# Nanobody edits against a bacterial DUF2200 domain-containing protein

The target is a bacterial DUF2200 domain-containing protein: MAGHRIFGTPVAAVYPHYLAKVERKGHTKAELDTVIEWLTGFDDRALAQHLADETSFEDFFAAAHLNPNAPLITGVICGVRIEELEDPLMRQIRYLDKLVDEVAKGRPMAKVLRTT

The starting nanobody, numbered sequentially along its chain, is: DVQLVESGGGLVQAGGSLRLSCAASGFDFDIYNMYWGRQAPGKGREWVSGIDPDGDTIAYASSVKGRFTISRDNAKNTLYLQMNNLKPEDTALYYCARDIIFTNDPDDFDYWGQGTQVTVSS

Here is the predicted structure of the unmutated complex.
Amino acid sequence: MAGHRIFGTPVAAVYPHYLAKVERKGHTKAELDTVIEWLTGFDDRALAQHLADETSFEDFFAAAHLNPNAPLITGVICGVRIEELEDPLMRQIRYLDKLVDEVAKGRPMAKVLRTT
Amino acid sequence: DVQLVESGGGLVQAGGSLRLSCAASGFDFDIYNMYWGRQAPGKGREWVSGIDPDGDTIAYASSVKGRFTISRDNAKNTLYLQMNNLKPEDTALYYCARDIIFTNDPDDFDYWGQGTQVTVSS
Repeated sequence: MAGHRIFGTPVAAVYPHYLAKVERKGHTKAELDTVIEWLTGFDDRALAQHLADETSFEDFFAAAHLNPNAPLITGVICGVRIEELEDPLMRQIRYLDKLVDEVAKGRPMAKVLRTT
Repeated sequence: DVQLVESGGGLVQAGGSLRLSCAASGFDFDIYNMYWGRQAPGKGREWVSGIDPDGDTIAYASSVKGRFTISRDNAKNTLYLQMNNLKPEDTALYYCARDIIFTNDPDDFDYWGQGTQVTVSS
């Protein structure tokens, strides 16, 4: 069980950087929260509470009900092929990174939120 | 105060090598993804390479893959870029950068240094 520094990092420490990324490209907090909530199964209240509690990425994803379509999130983020990651928690974090990047790039929400 | 100070640039013949260093201070280096970017005259900033905090995830722009090697020494708060088989098109101001998110968009960097000039002559 490899201990990556990101696993113990509060989601609240990273969230403002995700928000800045999407807003710089003309997208909204509502769009960001939508993809986080789609991935994790949290509603607005649960997400806000995890941010206020400074929940680590490890505990955040442990509390989540990961969307069953999350494995449809494939391809490359920054030269890393997501479907080849072996550590499940790292893969879940990279799912989130990928979704946020897609929002920032203006991918239609209907395509970002994977369906079968 | 966040500081990123690059060194090791210079003039080199095509086919040659340089090793860049970036000394970091004023923040917890160990939790940040670190990046090298570059900017040639009259061009926008180009993402060159990135490395995650643990050194497990490493990525390169296609134009430098196989020639450049990024590394970090968390004990010394230092980022490195080994550049081999340099080409005139590698001529640019090279800067190191950080961000807490994993990205290949230089617009996402929350801090970057002043840079060190690399000039490759033919």

All structures and outcomes here come from computation, and none has been measured in an experiment.

## The CDR2 contacts

The first candidate changes binder proline 53 to glutamine and alanine 59 to valine. Pro53 rests against target Arg5, while Ala59 only grazes target Cys78 and Gly79. Basically, the pair pushes predicted binding upward. Gln53 reaches target His4 as well as Arg5, Val59 sits against Cys78 and Gly79, and binder Ile31 also meets Arg5. Fuller packing may explain the gain, though neither edit can be credited alone. Both carry forward into the reference, the best design so far, on which each new candidate is built and judged.

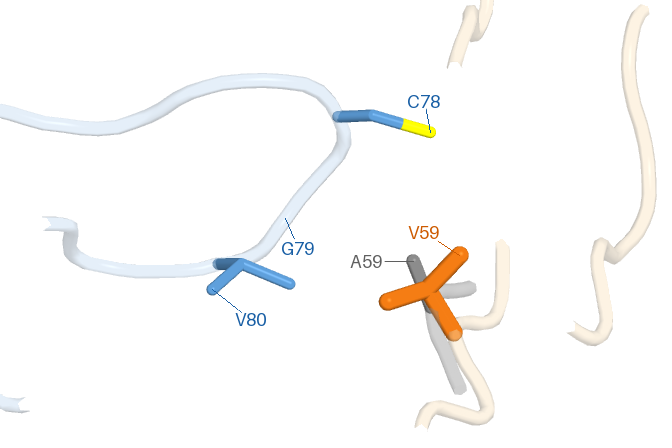
Alanine 59 to valine beside target Cys78, Gly79 and Val80, with the old side chain gray, the new one orange and target residues blue. Throughout, dashed lines are the polar contacts of just the one model drawn; the discussion ignores those that don't recur across predictions.

## CDR3 and the target's basic helix

The next edit is aspartate 108 to leucine. Binder Asp108 lies against target Lys21 and forms salt bridges with it and Arg24. The edit is worth a look, because it severely impairs modelled binding. The pose shifts, and Leu108 touches target Lys25 and Lys105, with backbone hydrogen bonds to Lys21 and Arg24. Hydrophobic contact probably cannot replace charge pairing in so positive a patch.

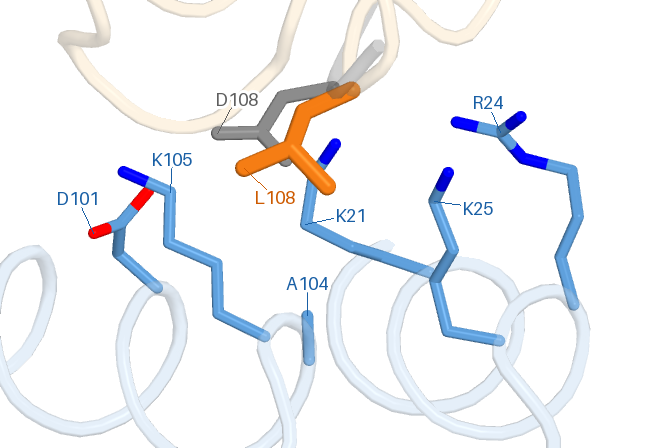
Aspartate 108 to leucine near target Lys21, Arg24, Lys25 and Lys105, with the old binder laid onto the new pose.

Now phenylalanine 102 to leucine accompanies aspartate 108 to serine. Binder Phe102 contacts target Cys78, Val80 and Arg94, and Asp108 pairs with target Lys21 and Arg24. Provided both edits are present, the binder's hold is expected to loosen greatly. Leu102 misses Val80, and Ser108 keeps its neighbours but forms no salt bridges. Either loss could be responsible.

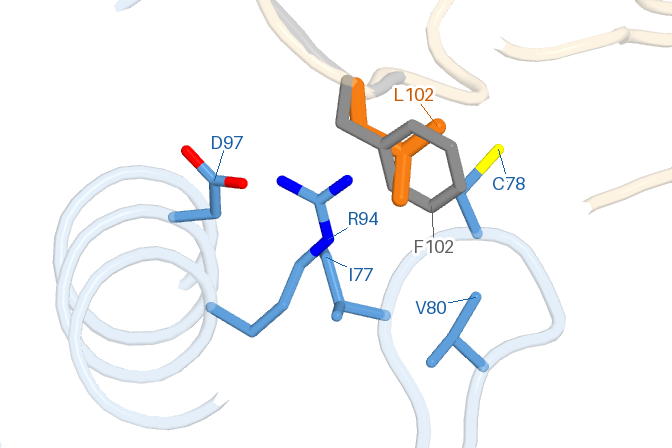
Phenylalanine 102 to leucine beside target Cys78, Val80 and Arg94.

Aspartate 108 to serine then appears alone, replacing the acidic partner of target Lys21 and Arg24. This variant is predicted to show weaker binding than the reference. Ser108 makes just a backbone hydrogen bond to Lys21. A small polar group apparently does not substitute for the charge, even with a new salt bridge between binder Asp54 and target Arg5.

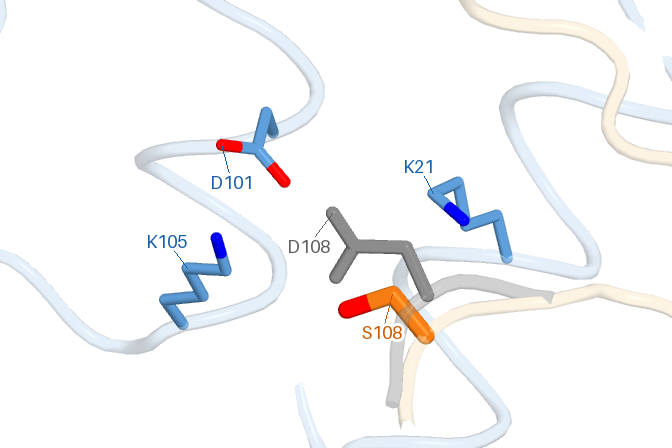
Aspartate 108 to serine near target Lys21 and Lys105, with the old binder laid onto the new pose.

Another candidate combines aspartate 99 to asparagine with isoleucine 101 to proline. Binder Asp99 hydrogen-bonds to target His17, and Ile101 nestles against target His17, Tyr18 and Lys21. Modelling the pair suggests far poorer binding. No reliable bound arrangement emerges, so contacts cannot explain the result. Proline restricts the backbone and may distort CDR3, but the lost charge could also matter.

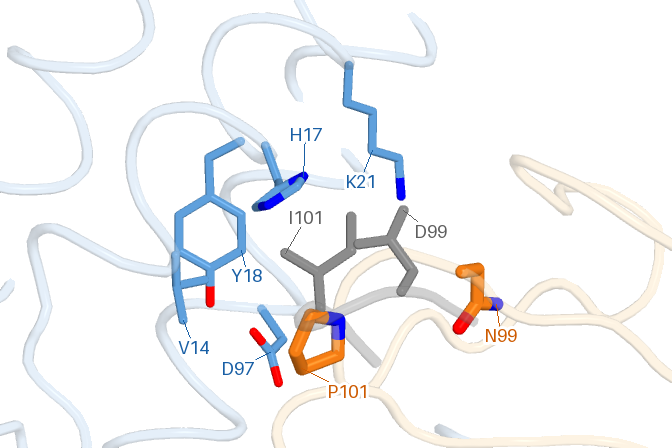
Aspartate 99 to asparagine and isoleucine 101 to proline beside target His17, Tyr18 and Lys21.

## The Cys78 loop and the basic patch

Valine 59 to leucine enlarges the binder side chain facing target Cys78 and Gly79. It is this single edit that is assessed here, and its computed binding is weaker than that of the reference. Leu59 touches the same residues, while binder Ile31 loses target Arg5. The longer side chain may nudge the binder without gaining a new partner.

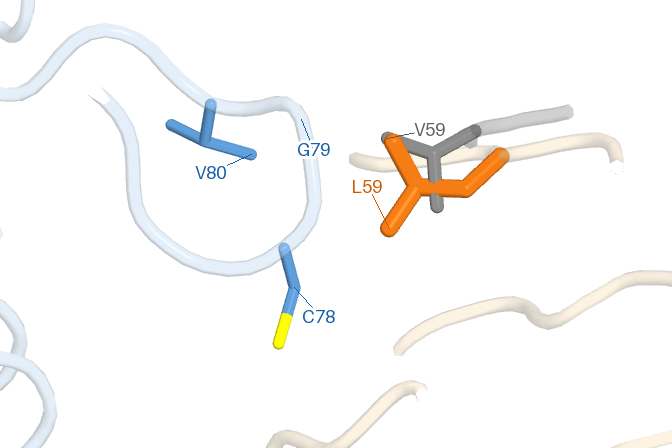
Valine 59 to leucine beside target Cys78, Gly79 and Val80.

Glutamine 53 to phenylalanine comes with aspartate 108 to glutamate. Binder Gln53 contacts target His4 and Arg5, and Asp108 bridges to target Lys21 and Arg24. In essence, these edits push predicted binding downward. Phe53 touches target Ile6 instead, and Glu108 moves its salt bridge to target Lys25. Both positions change partners, so the cost cannot be assigned to one.

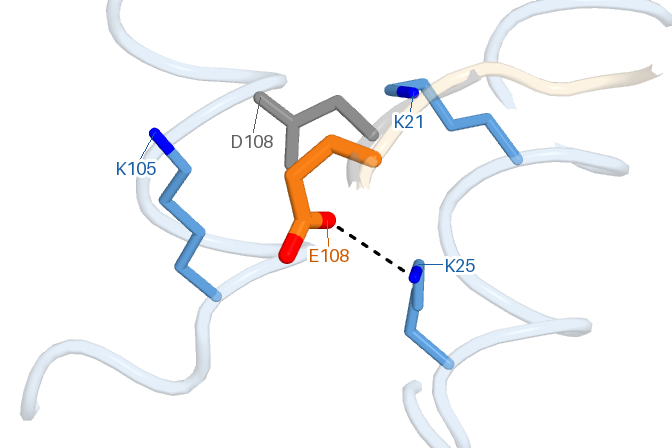
Aspartate 108 to glutamate near target Lys21, Lys25 and Lys105, with the old binder laid onto the new pose.

Aspartate 108 to glutamate is next paired with isoleucine 100 to valine, which trims a binder residue lying on target Val14 and His17. The combination deserves attention because it impairs modelled binding. Val100 keeps both neighbours, whereas Glu108 again trades the original salt bridges for one with target Lys25. The repeated switch suggests that the acid's length matters, although glutamate is not tested alone.

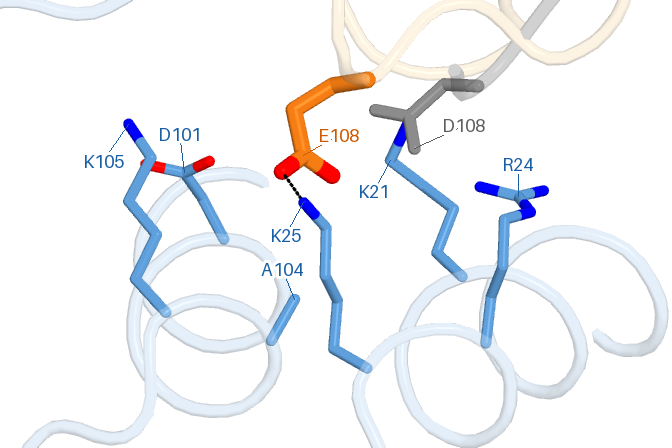
Aspartate 108 to glutamate beside target Lys21, Arg24 and Lys25.

The following candidate carries threonine 103 to tyrosine and aspartate 108 to threonine. Binder Thr103 only brushes target Lys21 and Cys78, while Asp108 supplies its usual salt bridges. With both edits present, the binder's hold is predicted to loosen sharply. The complex is too uncertain to read contacts from. Lost charge is a plausible cause, and tyrosine's bulk may contribute.

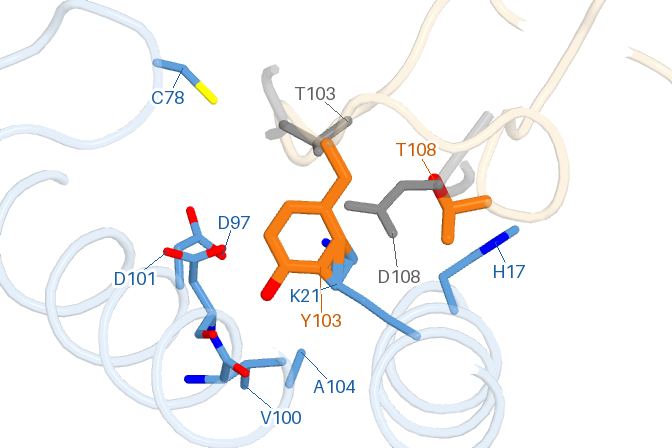
Threonine 103 to tyrosine and aspartate 108 to threonine near target His17, Lys21 and Cys78.

## The middle of CDR3

Phenylalanine 102 to leucine now appears alone, replacing the ring that lies against target Cys78, Val80 and Arg94. This variant is expected to show stronger binding than the reference, and the edit carries forward. Leu102 keeps Cys78 and Arg94 but loses Val80, and binder Ile101 loses target His17. These contacts do not explain the gain; perhaps leucine fits with less strain. Notice that the same edit gives a large predicted loss alongside Ser108, so effects need not add.

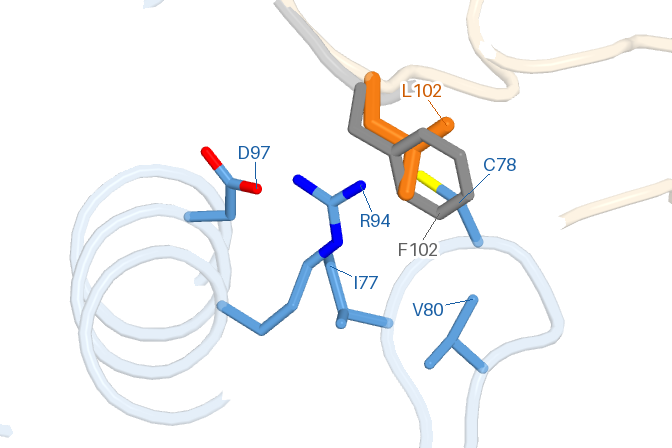
Phenylalanine 102 to leucine among target Ile77, Cys78, Val80 and Arg94.

Isoleucine 101 to proline alters a binder residue that now touches target Tyr18 and Lys21. Computation suggests much poorer binding, again without a trustworthy pose. Proline is thus enough for a large loss without Asn99, probably because it constrains the loop and removes isoleucine's packing.

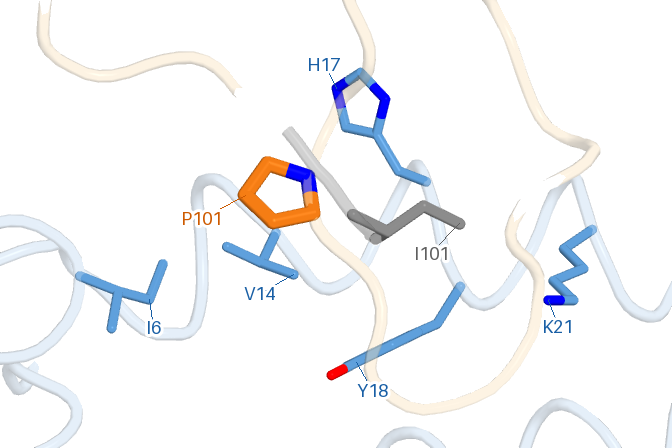
Isoleucine 101 to proline near target His17, Tyr18 and Lys21, with the variant laid onto the earlier design's pose.

Leucine 102 to glutamine puts an amide where the binder meets target Cys78 and Arg94. For this variant, predicted binding is far weaker than that of the reference. Gln102 keeps both neighbours, but binder Asp107 loses its salt bridge to target Lys25, and binder Asp110 its hydrogen bond to target His17. Shielding a polar amide from water is probably costly at a site that accepts leucine and phenylalanine.

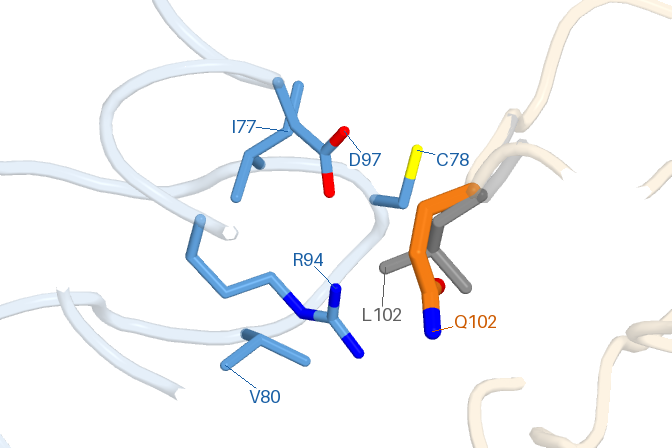
Leucine 102 to glutamine beside target Cys78, Val80 and Arg94.

Aspartate 99 to leucine replaces a hydrogen-bond partner of target His17. Basically, the edit pushes computed binding downward. Leu99 merely leans on His17, and binder Val59, Ile101 and Asp107 lose interactions with target Cys78, Lys21 and Lys25, respectively. The hydrogen bond may help position CDR3.

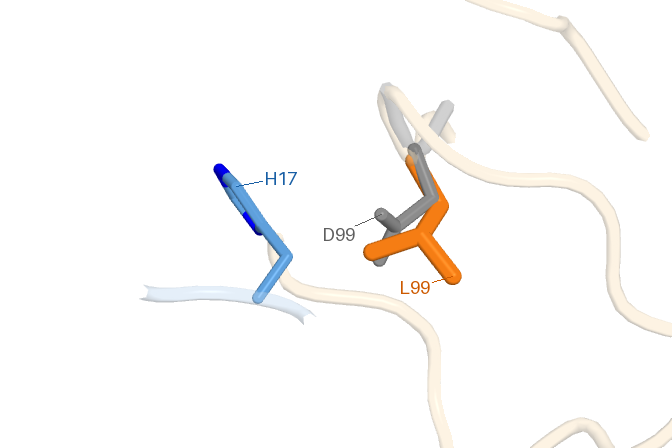
Aspartate 99 to leucine beside target His17.

## Around the target's amino terminus

Next is aspartate 54 to tryptophan. Binder Asp54 touches target His4 and hydrogen-bonds to the backbone of target Arg5. The edit is worth examining because it greatly impairs predicted binding. Trp54 contacts target His4, Ile6 and Met90, but the hydrogen bond disappears, the pose moves, and binder Asp105 loses its salt bridge to target Lys25. The large ring seems to fit only by displacing the binder.

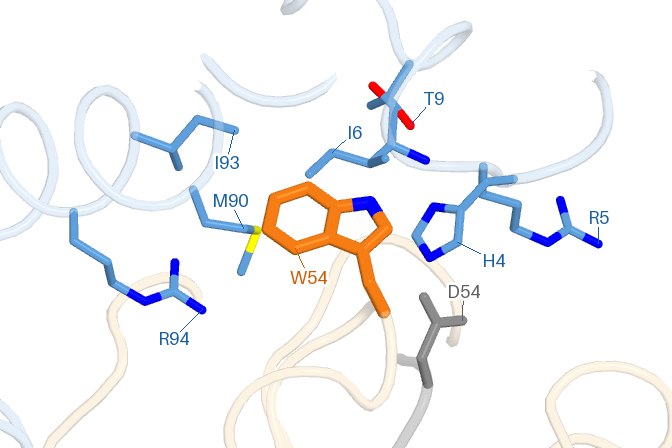
Aspartate 54 to tryptophan among target His4, Arg5, Ile6 and Met90.

Aspartate 28 to threonine comes with valine 59 to alanine. Binder Asp28, in CDR1, has no consistent target contact, and Val59 rests on target Cys78 and Gly79. Provided both edits are present, the modelled hold tightens, and both join the reference. Thr28 skims target Arg5, and Ala59 keeps Cys78. Binder Asp52 gains a salt bridge with target Arg94, and binder Ile101 regains target His17. The binder may settle more favorably, but neither edit is isolated. Alanine's return also cautions against crediting valine for the first candidate's gain.

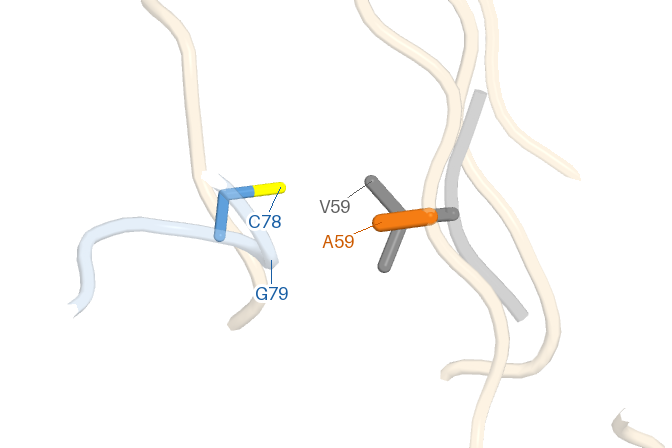
Valine 59 to alanine beside target Cys78 and Gly79.

Glutamine 53 to threonine is paired with aspartate 110 to threonine. Binder Gln53 lies against target His4 and Arg5, and Asp110 against target His17. The variant is predicted to bind far more weakly than the reference. Thr53 hydrogen-bonds to His4 and still touches Arg5, but Thr110 hardly reaches His17, and binder Asp99 loses its hydrogen bond there. Disruption around His17 is a plausible cause, though either edit may contribute.

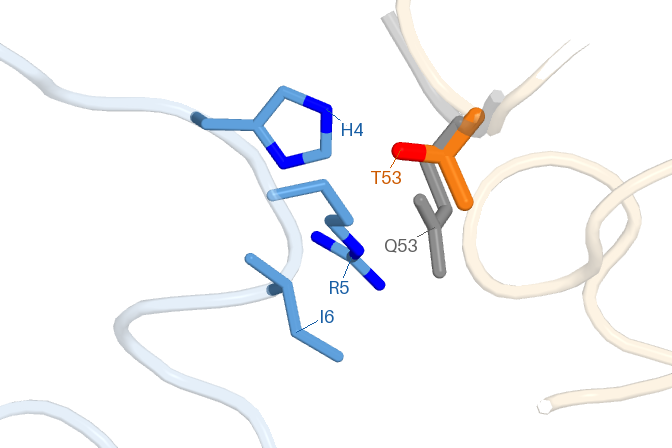
Glutamine 53 to threonine beside target His4, Arg5 and Ile6.

## The whole interface

The best design carries aspartate 28 to threonine, proline 53 to glutamine and phenylalanine 102 to leucine. Its interface is modelled with confidence, and its predicted binding is far better than the starting nanobody's.

Its sequence is: DVQLVESGGGLVQAGGSLRLSCAASGFTFDIYNMYWGRQAPGKGREWVSGIDQDGDTIAYASSVKGRFTISRDNAKNTLYLQMNNLKPEDTALYYCARDIILTNDPDDFDYWGQGTQVTVSS

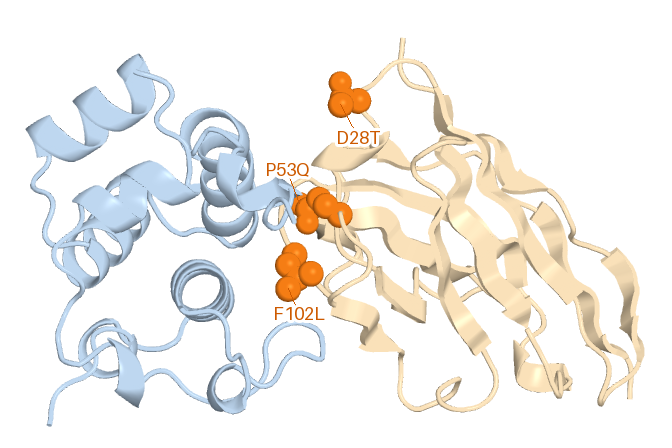
The final complex, with the target pale blue, the binder pale orange and side chains that differ from the start as orange spheres.

The predictions favor an acidic CDR3 stretch, with Asp105, Asp107 and Asp108 facing target Lys21, Arg24 and Lys25. Aspartate is preferred at 108, where every candidate with a replacement fares worse. They also favor hydrophobic Ile100 and Ile101 against the target helix, Asp99 beside target His17, and leucine at 102 against target Cys78 and Arg94.

In CDR2, the favored design places Gln53 and Asp54 against target His4 and Arg5, with a small side chain at 59. Support for binder Thr28, Gln53, Ile100 and Asp110 comes only from paired edits. The predictions argue against removing the acid at 108, and against proline at 101, glutamine at 102, tryptophan at 54 and leucine at 59 or 99.